# Designing a minibinder against a Neisseriaceae DUF3828 protein

The target was a DUF3828 domain-containing protein from Neisseriaceae, and the sequence used may represent only one domain of it.

Target sequence: MKKILMGATLALLSLTASAQDPLQSQKLQIVKKIYKNGGDMGVLLNYASRDLKSVFDEDERNTPEGEMGCIDYDVTIQGQDSNPKEIIHSLKTSVTSNGNVLVTFKNLGQRMKLIYVMKCHNGRCLVDDVLEKGKSFKQQVRQCIRG

Starting 65-residue minibinder: RYVFYKLLKFLLKNHPRMYEEILRIMREKGASDVDDLTPSQYSSIKNIMIDWLRENHPGFKLRHR

This is the structural model for those sequences.
């Protein structure tokens, strides 16, 4: 009376793990590149949609001589100063249920929370906006430009 | 570093002698580019530019912190 069985277990764990957003890895990699050195608006612009880039261009074109314009801070760090090591060591990223990227970090002792709005076409994703306390960066800059 | 470069560009266009002074200060700290600055040096030099502009450029303001 031996035996048992070894239940043959075909674990399909990998199938359940692949039920998440198929572009999740790309979205997270874009945001991780933005924060590789503690927050980099140049990297953000390399991954920005045409509409997001246009906001930076509009601000520059509409800035009166002798003024700094409406974009006078770094949206990635939420200010003008940073401790890049603090940002890097506190960075958390995750893809939200609607396909955006939630980012939290600490900078100069303060907690920051951003949502990077992702726009994907044909399997390629770009950053279309950043939400600061739920408010659109594009909208705030455009409102400032209009006066 | 975005704000730092934007301030440098503003100084180069509107106050080139102060632009040169900022470059000299950076060289004294061993930096040939903004990426060579420590966070403390970055903040200090950025504040030098902002404070100087508030005193010497009528109407200069930053809209955000």
């Amino acid at each position: 009376m031996k035996k048992i069985l070894m239940g043959a277990t075909l674990a399909l764990l990998s199938l359940t793990a692949s039920a998440q957003d198929p572009l999740q890895s790309q979205k997270l990699q874009i945001v991780k590149k933005i924060y590789k050195n503690g927050g980099d608006m140049g990297v953000l612009l390399n991954y920005a949609s045409r509409d997001l880039k246009s906001v930076f261009d509009e601000d520059e074109r509409n800035t009166p001589e002798g003024e700094m314009g409406c974009i006078d801070y770094d949206v990635t760090i939420q200010g003008q100063d940073s401790n890049p090591k603090e940002i890097i060591h506190s960075l958390k990223t995750s893809v939200t249920s609607n396909g955006n990227v939630l980012v939290t970090f600490k900078n100069l002792g303060q907690r920051m929370k951003l949502i990077y709005v992702m726009k994907c076409h044909n399997g390629r994703c770009l950053v279309d906006d950043v939400l600061e306390k739920g408010k659109s960066f594009k909208q705030q800059v455009r409102q400032c430009i209009r006066g | 570093r975005y704000v730092f470069y934007k301030l440098l560009k503003f100084l180069l266009k509107n106050h080139p002698r102060m632009y040169e002074e900022i470059l000299r200060i950076m060289r004294e700290k061993g930096a040939s580019d903004v990426d060579d600055l420590t966070p403390s040096q970055y903040s200090s030099i950025k504040n030098i530019m902002i404070d100087w502009l508030r005193e010497n450029h009528p109407g200069f303001k930053l809209r955000h912190r």

The site consisted mostly of target loops, around Glu65 to Asp74 and Gly79 to Asn83, with helical residues such as Met41, Asp59 and Glu60 alongside. The binder faced it with its first and third helices and its C-terminal loop.

All structures and binding changes described here were computed, and none was measured. Each variant was built on the incumbent, the best design up to that point, and compared with it.

## 1. Phe60Ile

Phe60Ile was predicted to be very harmful. In the binder's C-terminal loop, Phe60 had rested against target Met68, and with isoleucine the model found no reliable binding mode. Aromatic rings pair well with methionine, and a shorter, branched side chain may have been a poor replacement.

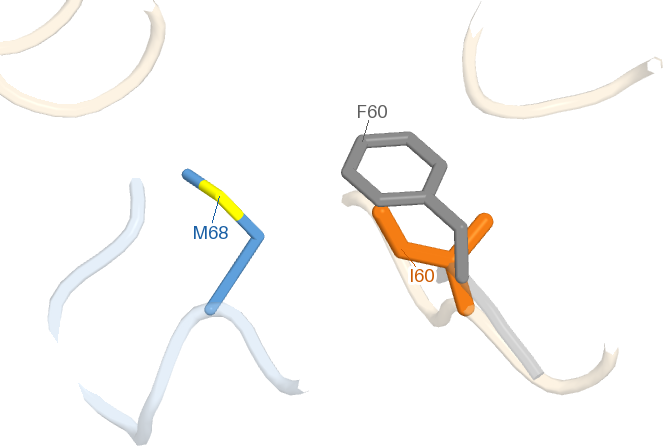
Phe60Ile beside target Met68, with the old side chain in gray, the new one in orange and target residues in blue. These views use one predicted model apiece and draw its polar contacts as dashes; the text counts only contacts that most of the models share.

## 2. Phe60Pro/Leu62Ile

Phe60Pro/Leu62Ile was predicted to destabilize the complex greatly. Both original loop residues had touched target Met68, and Leu62 also reached target Asp72. The variant could not be placed with confidence. Proline removed the ring and constrained the backbone, but this pair could not separate the two effects of changing positions 60 and 62.

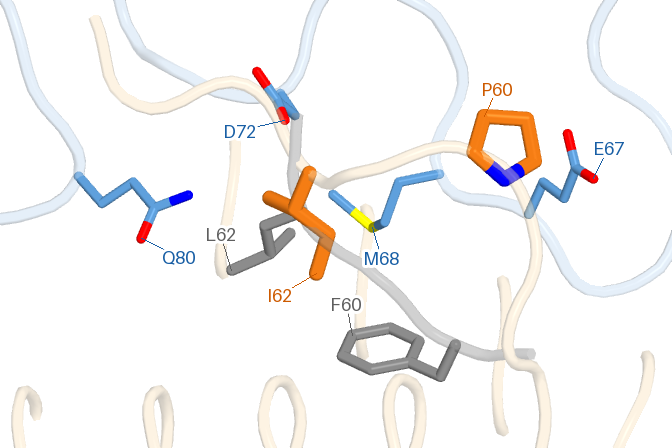
Phe60Pro and Leu62Ile with target Glu67, Met68, Asp72 and Gln80.

## 3. Arg1Lys/Leu7Lys

The prediction for Arg1Lys/Leu7Lys was harmful. Binder Arg1 had only grazed target Asp40 and Asp74, whereas Leu7, in the first helix, lay against target Met68. No dependable complex emerged. Putting a charge into that nonpolar contact seemed the likelier cause, although it was not tested alone.

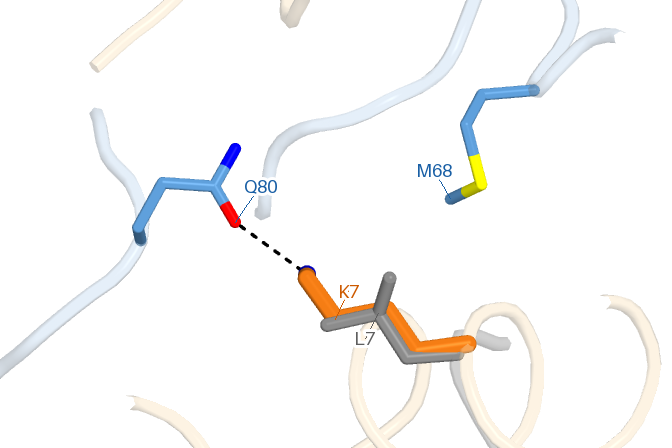
Leu7Lys near target Met68 and Gln80.

## 4. Phe60Met

Phe60Met was predicted to be strongly destabilizing. The ring against target Met68 became a flexible chain, and the binder's position became uncertain. Hydrophobicity alone was apparently insufficient here.

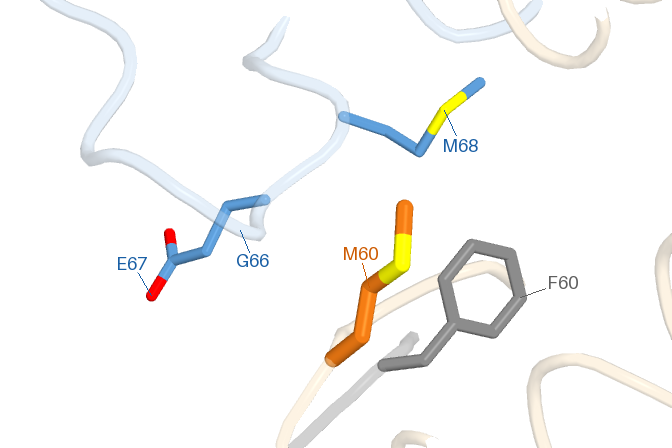
Phe60Met, overlaid on the earlier design's pose, with target Gly66, Glu67 and Met68.

## 5. Phe60Glu

Phe60Glu was also predicted to do great harm. Again no trustworthy arrangement was found. A carboxylate would be a poor partner for target Met68 and might be repelled by nearby target Glu67.

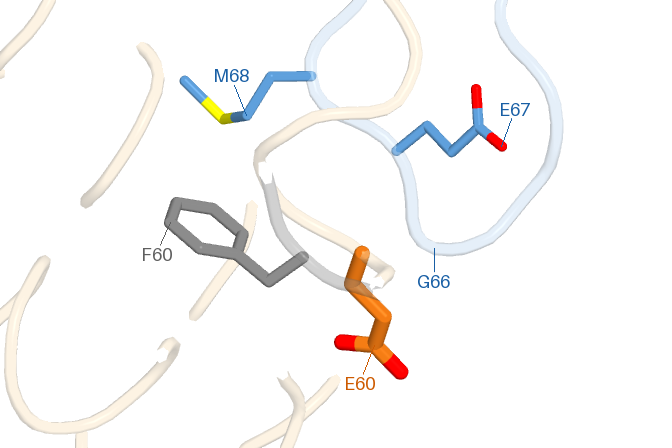
Phe60Glu, superimposed on the earlier design's pose, with target Gly66, Glu67 and Met68.

## 6. Arg1Val/Ile50Val

Arg1Val/Ile50Val was predicted to be harmless, though no improvement. Binder Val1 still brushed target Asp74 but no longer Asp40, and shortening Ile50 in the third helix removed a faint contact with target Gln80. Both positions seemed peripheral, and the starting design remained the incumbent.

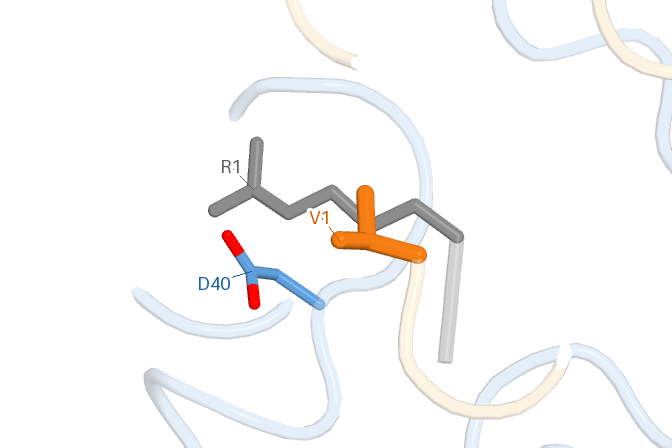
Arg1Val near target Asp40.

## 7. Phe10Ile/Arg65Ala

Phe10Ile/Arg65Ala was predicted to stabilize the complex, and it became the incumbent. In the first helix, Phe10 had covered target Gly66, Glu67 and Met68, while Ile10 met only Gly66. At the binder's C-terminus, Ala65 gave up hydrogen bonds to target Gln78 and Gln80.

The gains lay elsewhere. Binder Tyr2 hydrogen-bonded to the backbone of target Ile71, while binder Lys13 formed a salt bridge and Asn14 a hydrogen bond with target Glu65. The helix may have settled more favorably, but neither substitution could be credited individually.

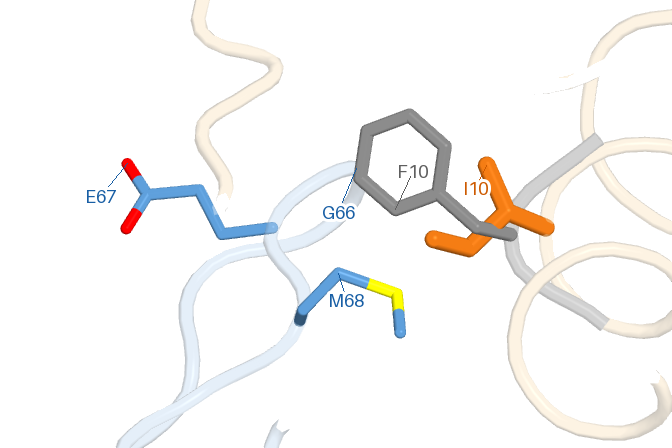
Phe10Ile against target Gly66, Glu67 and Met68.

## 8. Arg1Met/Ser43Asn

Arg1Met/Ser43Asn was predicted to be harmful. Binder position 1 had no persistent contact before or after. In the third helix, Ser43 had skimmed target Asp81, whereas Asn43 hydrogen-bonded to the backbone of target Ser82. Other hydrogen bonds appeared too, but the one from binder Tyr2 to target Ile71 vanished. These contacts did not clearly explain the setback.

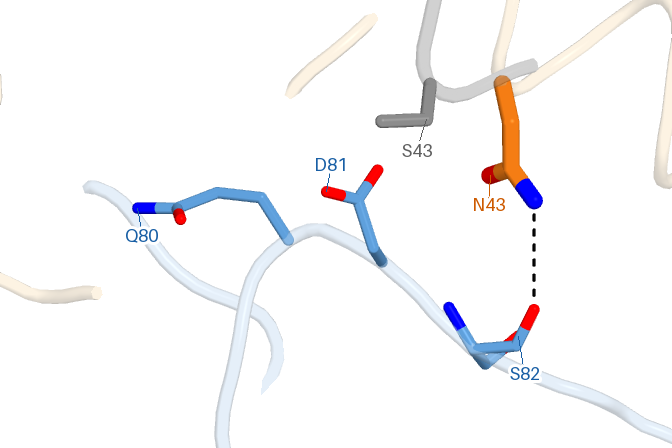
Ser43Asn with target Gln80, Asp81 and Ser82.

## 9. Tyr2Phe

Tyr2Phe was predicted to be harmless, and the incumbent stayed. Without its hydroxyl, this first-helix residue lost the hydrogen bond to target Ile71. The ring still lay on target Met41 and Ile71 and also met Tyr73 and Asp74, while binder Arg1 gained a salt bridge to target Asp40. The hydroxyl therefore seemed dispensable.

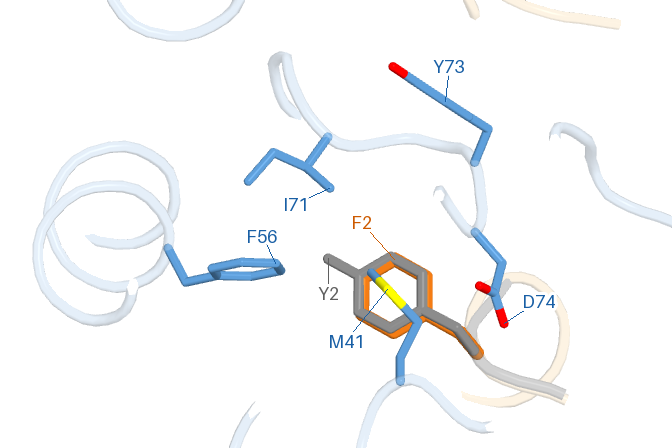
Tyr2Phe among target Met41, Phe56, Ile71, Tyr73 and Asp74.

## 10. Tyr2Phe/Leu7Asp

Severe destabilization was predicted for Tyr2Phe/Leu7Asp. The model could not settle on a complex. Since Tyr2Phe alone was tolerated, the damage pointed to Asp7, which replaced a nonpolar partner of target Met68 with a short, charged side chain facing an already acidic site.

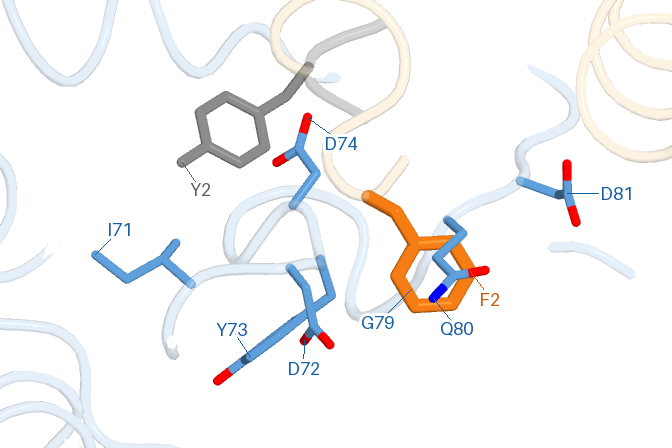
Tyr2Phe, laid onto the earlier design's pose, with target Ile71 to Asp74 and Gly79 to Asp81.

## 11. Leu7Met

Leu7Met was predicted to destabilize the complex. Binder Met7 still touched target Met68, but binder Tyr2 lost its hydrogen bond to target Ile71 and binder Arg63 left target Cys144. New contacts with target Gly66 and Asp72 did not compensate. An unbranched, flexible chain may have fitted less snugly than leucine.

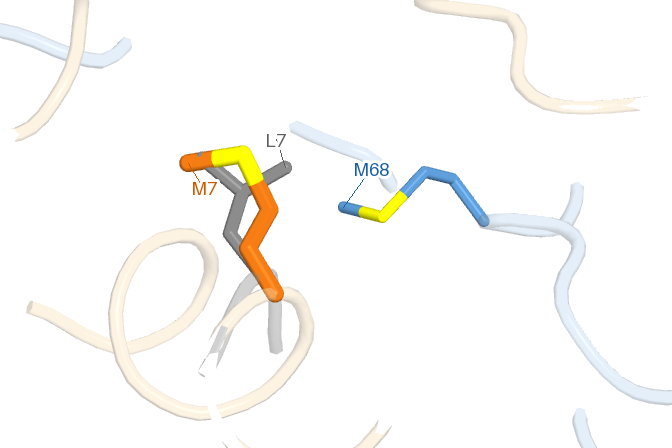
Leu7Met beside target Met68.

## 12. Lys9Arg/Phe60His

Lys9Arg/Phe60His came out as harmless in the prediction, without displacing the incumbent. In the first helix, Arg9 lost the salt bridge that Lys9 had made with target Glu60. Binder His60 only lightly touched target Gly66, Glu67 and Met68, while binder Lys46 and His57 gained hydrogen bonds to target Gln80 and Glu65, respectively. Unlike the earlier replacements at position 60, histidine kept a flat aromatic ring, which may explain its tolerance.

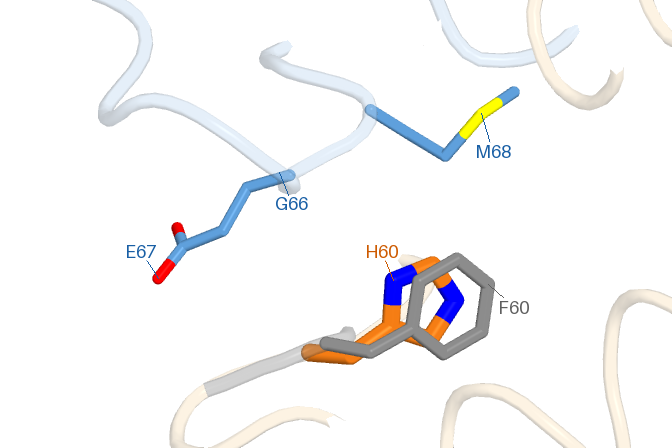
Phe60His with target Gly66, Glu67 and Met68.

## 13. Lys46Arg

Lys46Arg was predicted to be harmful. Like lysine, this third-helix arginine lay against target Gln80 and formed a salt bridge with target Asp81. The distant bridge between binder Lys13 and target Glu65 disappeared, however. The bulkier side chain may have shifted the binder, since the local contacts offered no explanation.

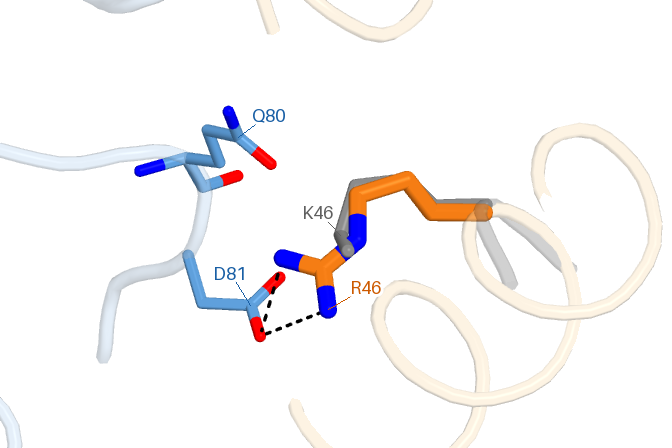
Lys46Arg with target Gln80 and Asp81.

## 14. Leu7Ile

Leu7Ile left predicted stability about unchanged and was not carried forward. Binder Ile7 preserved the contact with target Met68, while binder Ile10 reached target Glu67 and binder Tyr42 hydrogen-bonded to the backbone of target Gln80. Together with the lysine, aspartate and methionine variants, this suggested a preference for branched aliphatic side chains at position 7.

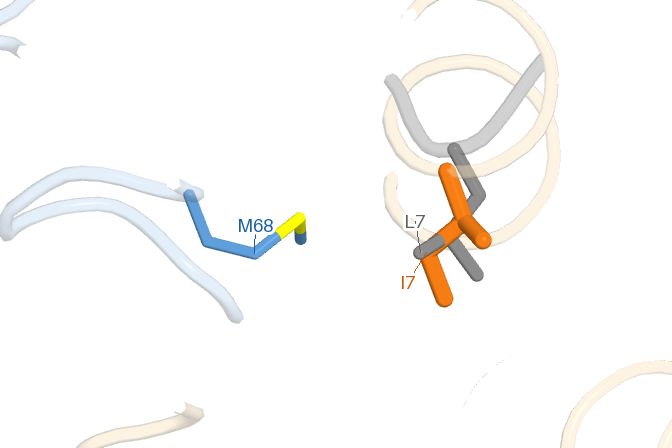
Leu7Ile beside target Met68.

## 15. Leu62Ile

Leu62Ile was predicted to be helpful and became the new incumbent. Binder Ile62 kept leucine's contacts with target Met68 and Asp72. Its neighbor Arg63 left target Cys144, gaining a hydrogen bond to the backbone of target Cys70 and a salt bridge with target Asp72. Isoleucine branches close to the backbone and may have steadied the loop in a useful shape. The result also implicated Phe60Pro in the outcome of variant 2, although the background differed.

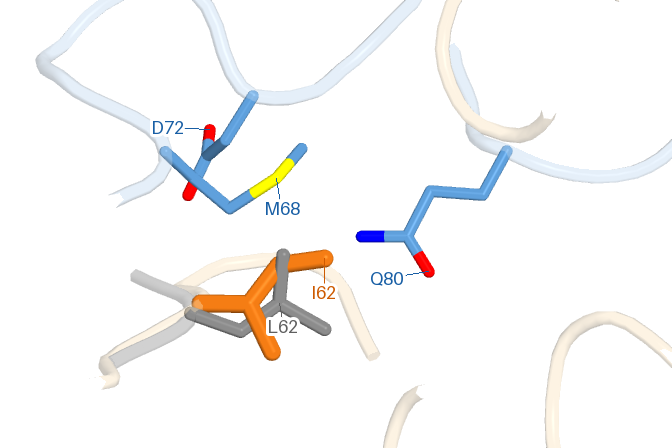
Leu62Ile with target Met68, Asp72 and Gln80.

## 16. Lys6Met/Phe60Tyr

Lys6Met/Phe60Tyr was predicted to be highly harmful, and no credible binding mode remained. In the first helix, Lys6 had formed a salt bridge with target Asp59 and hydrogen bonds to the backbone of target Met68 and Ile71. Methionine could supply none of these. Binder Tyr60 retained a ring but added a hydroxyl near target Met68, so either substitution could have contributed.

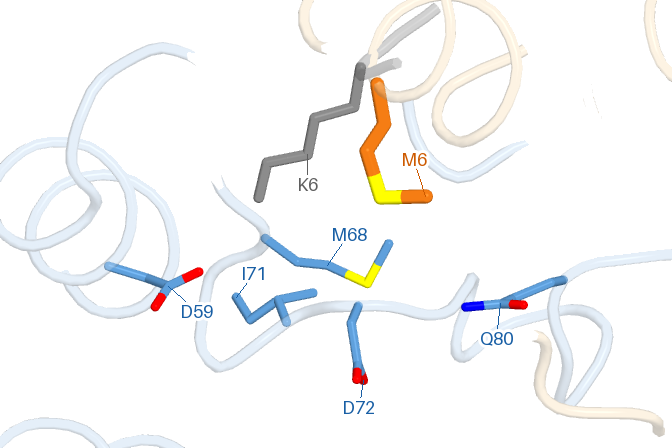
Lys6Met with target Asp59, Met68, Ile71, Asp72 and Gln80.

## 17. Val3Thr/Gly59Phe

Val3Thr/Gly59Phe was predicted to destabilize the complex substantially. In the first helix, Thr3 kept valine's contacts with target Tyr73 and Gln80, added Met68 and Asp72, and hydrogen-bonded to Gln80. Binder Tyr2, however, lost its hydrogen bond to target Ile71 and its contacts with Tyr73 and Asp74. Binder position 59 only grazed target Glu67 either way. Partly burying a hydroxyl or losing a flexible loop glycine might each have been costly.

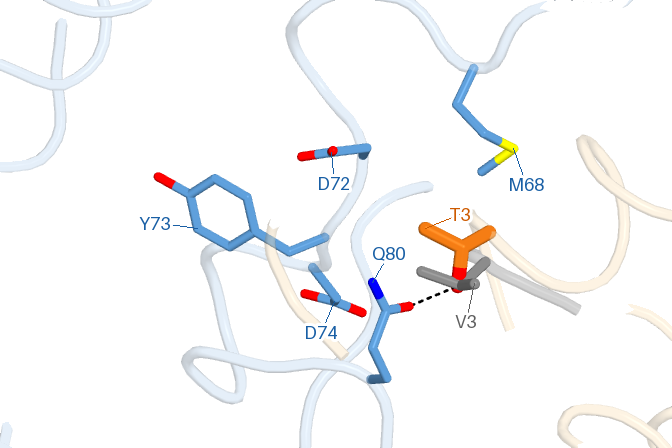
Val3Thr with target Met68, Asp72, Tyr73, Asp74 and Gln80.

## 18. Asn14Val/His64Pro

Asn14Val/His64Pro was predicted to stabilize the complex and took over as incumbent. In the first helix, Val14 gave up asparagine's hydrogen bond to target Glu65 but lay against both Glu65 and Gly66. Binder Pro64 largely withdrew from target Tyr73 and Gln80, and binder Arg63 took over, contacting Tyr73 and hydrogen-bonding through its backbone to Gln80. Closer helix packing or a stiffer tail could account for the gain, but the two were not separated.

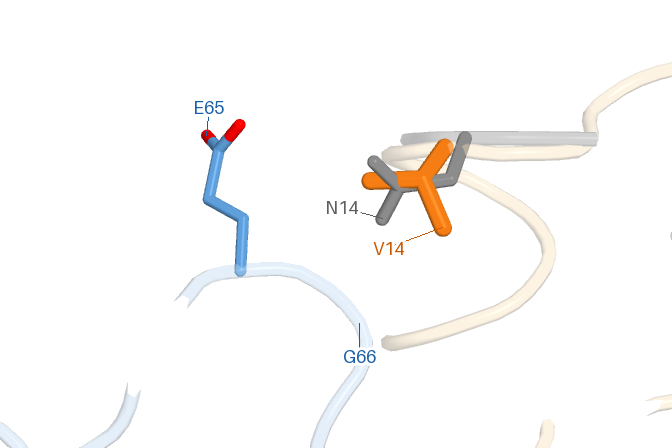
Asn14Val against target Glu65 and Gly66.

## The resulting design

The best design carried Phe10Ile/Asn14Val/Leu62Ile/His64Pro/Arg65Ala. It was predicted to form a far more stable complex than the starting binder, with a confidently modelled interface.

Final sequence: RYVFYKLLKILLKVHPRMYEEILRIMREKGASDVDDLTPSQYSSIKNIMIDWLRENHPGFKIRPA

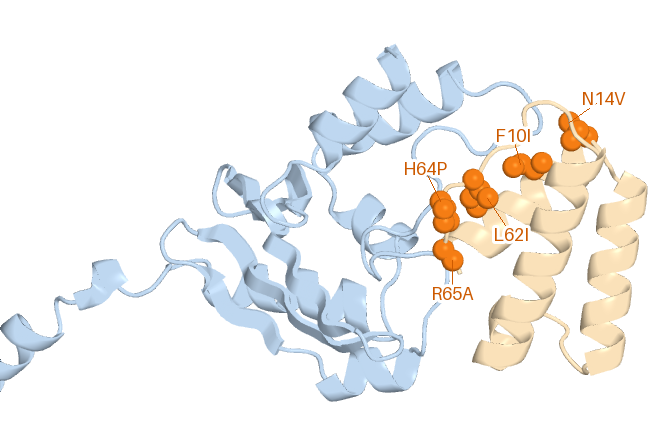
The final complex, with the target in pale blue, the binder in pale orange and side chains that differ from the start as orange spheres.

## What this target wanted from a binder

The predictions favored a nonpolar cluster around target Met68, built from binder Leu7, Ile10, Phe60 and Ile62. Position 7 did best with leucine or isoleucine, position 62 with isoleucine, and position 60 with phenylalanine, although histidine was tolerated in a paired variant. Binder position 2 accepted either tyrosine or phenylalanine against target Met41 and Ile71.

Around this cluster, the favored design met target acids with positive charges: binder Lys6 with Asp59, Lys13 with Glu65, Lys46 with Asp81 and Arg63 with Asp72. The bridges from binder Arg1 and Lys9 appeared more expendable. Val14, Pro64 and Ala65 belonged to helpful pairs, so their individual value remained uncertain.

The predictions argued against charges or methionine at binder position 7, non-aromatic residues at 60 and arginine at 46. Changes to binder Lys6, Val3, Ser43 or Gly59 also called for caution, although each was tested only alongside another substitution.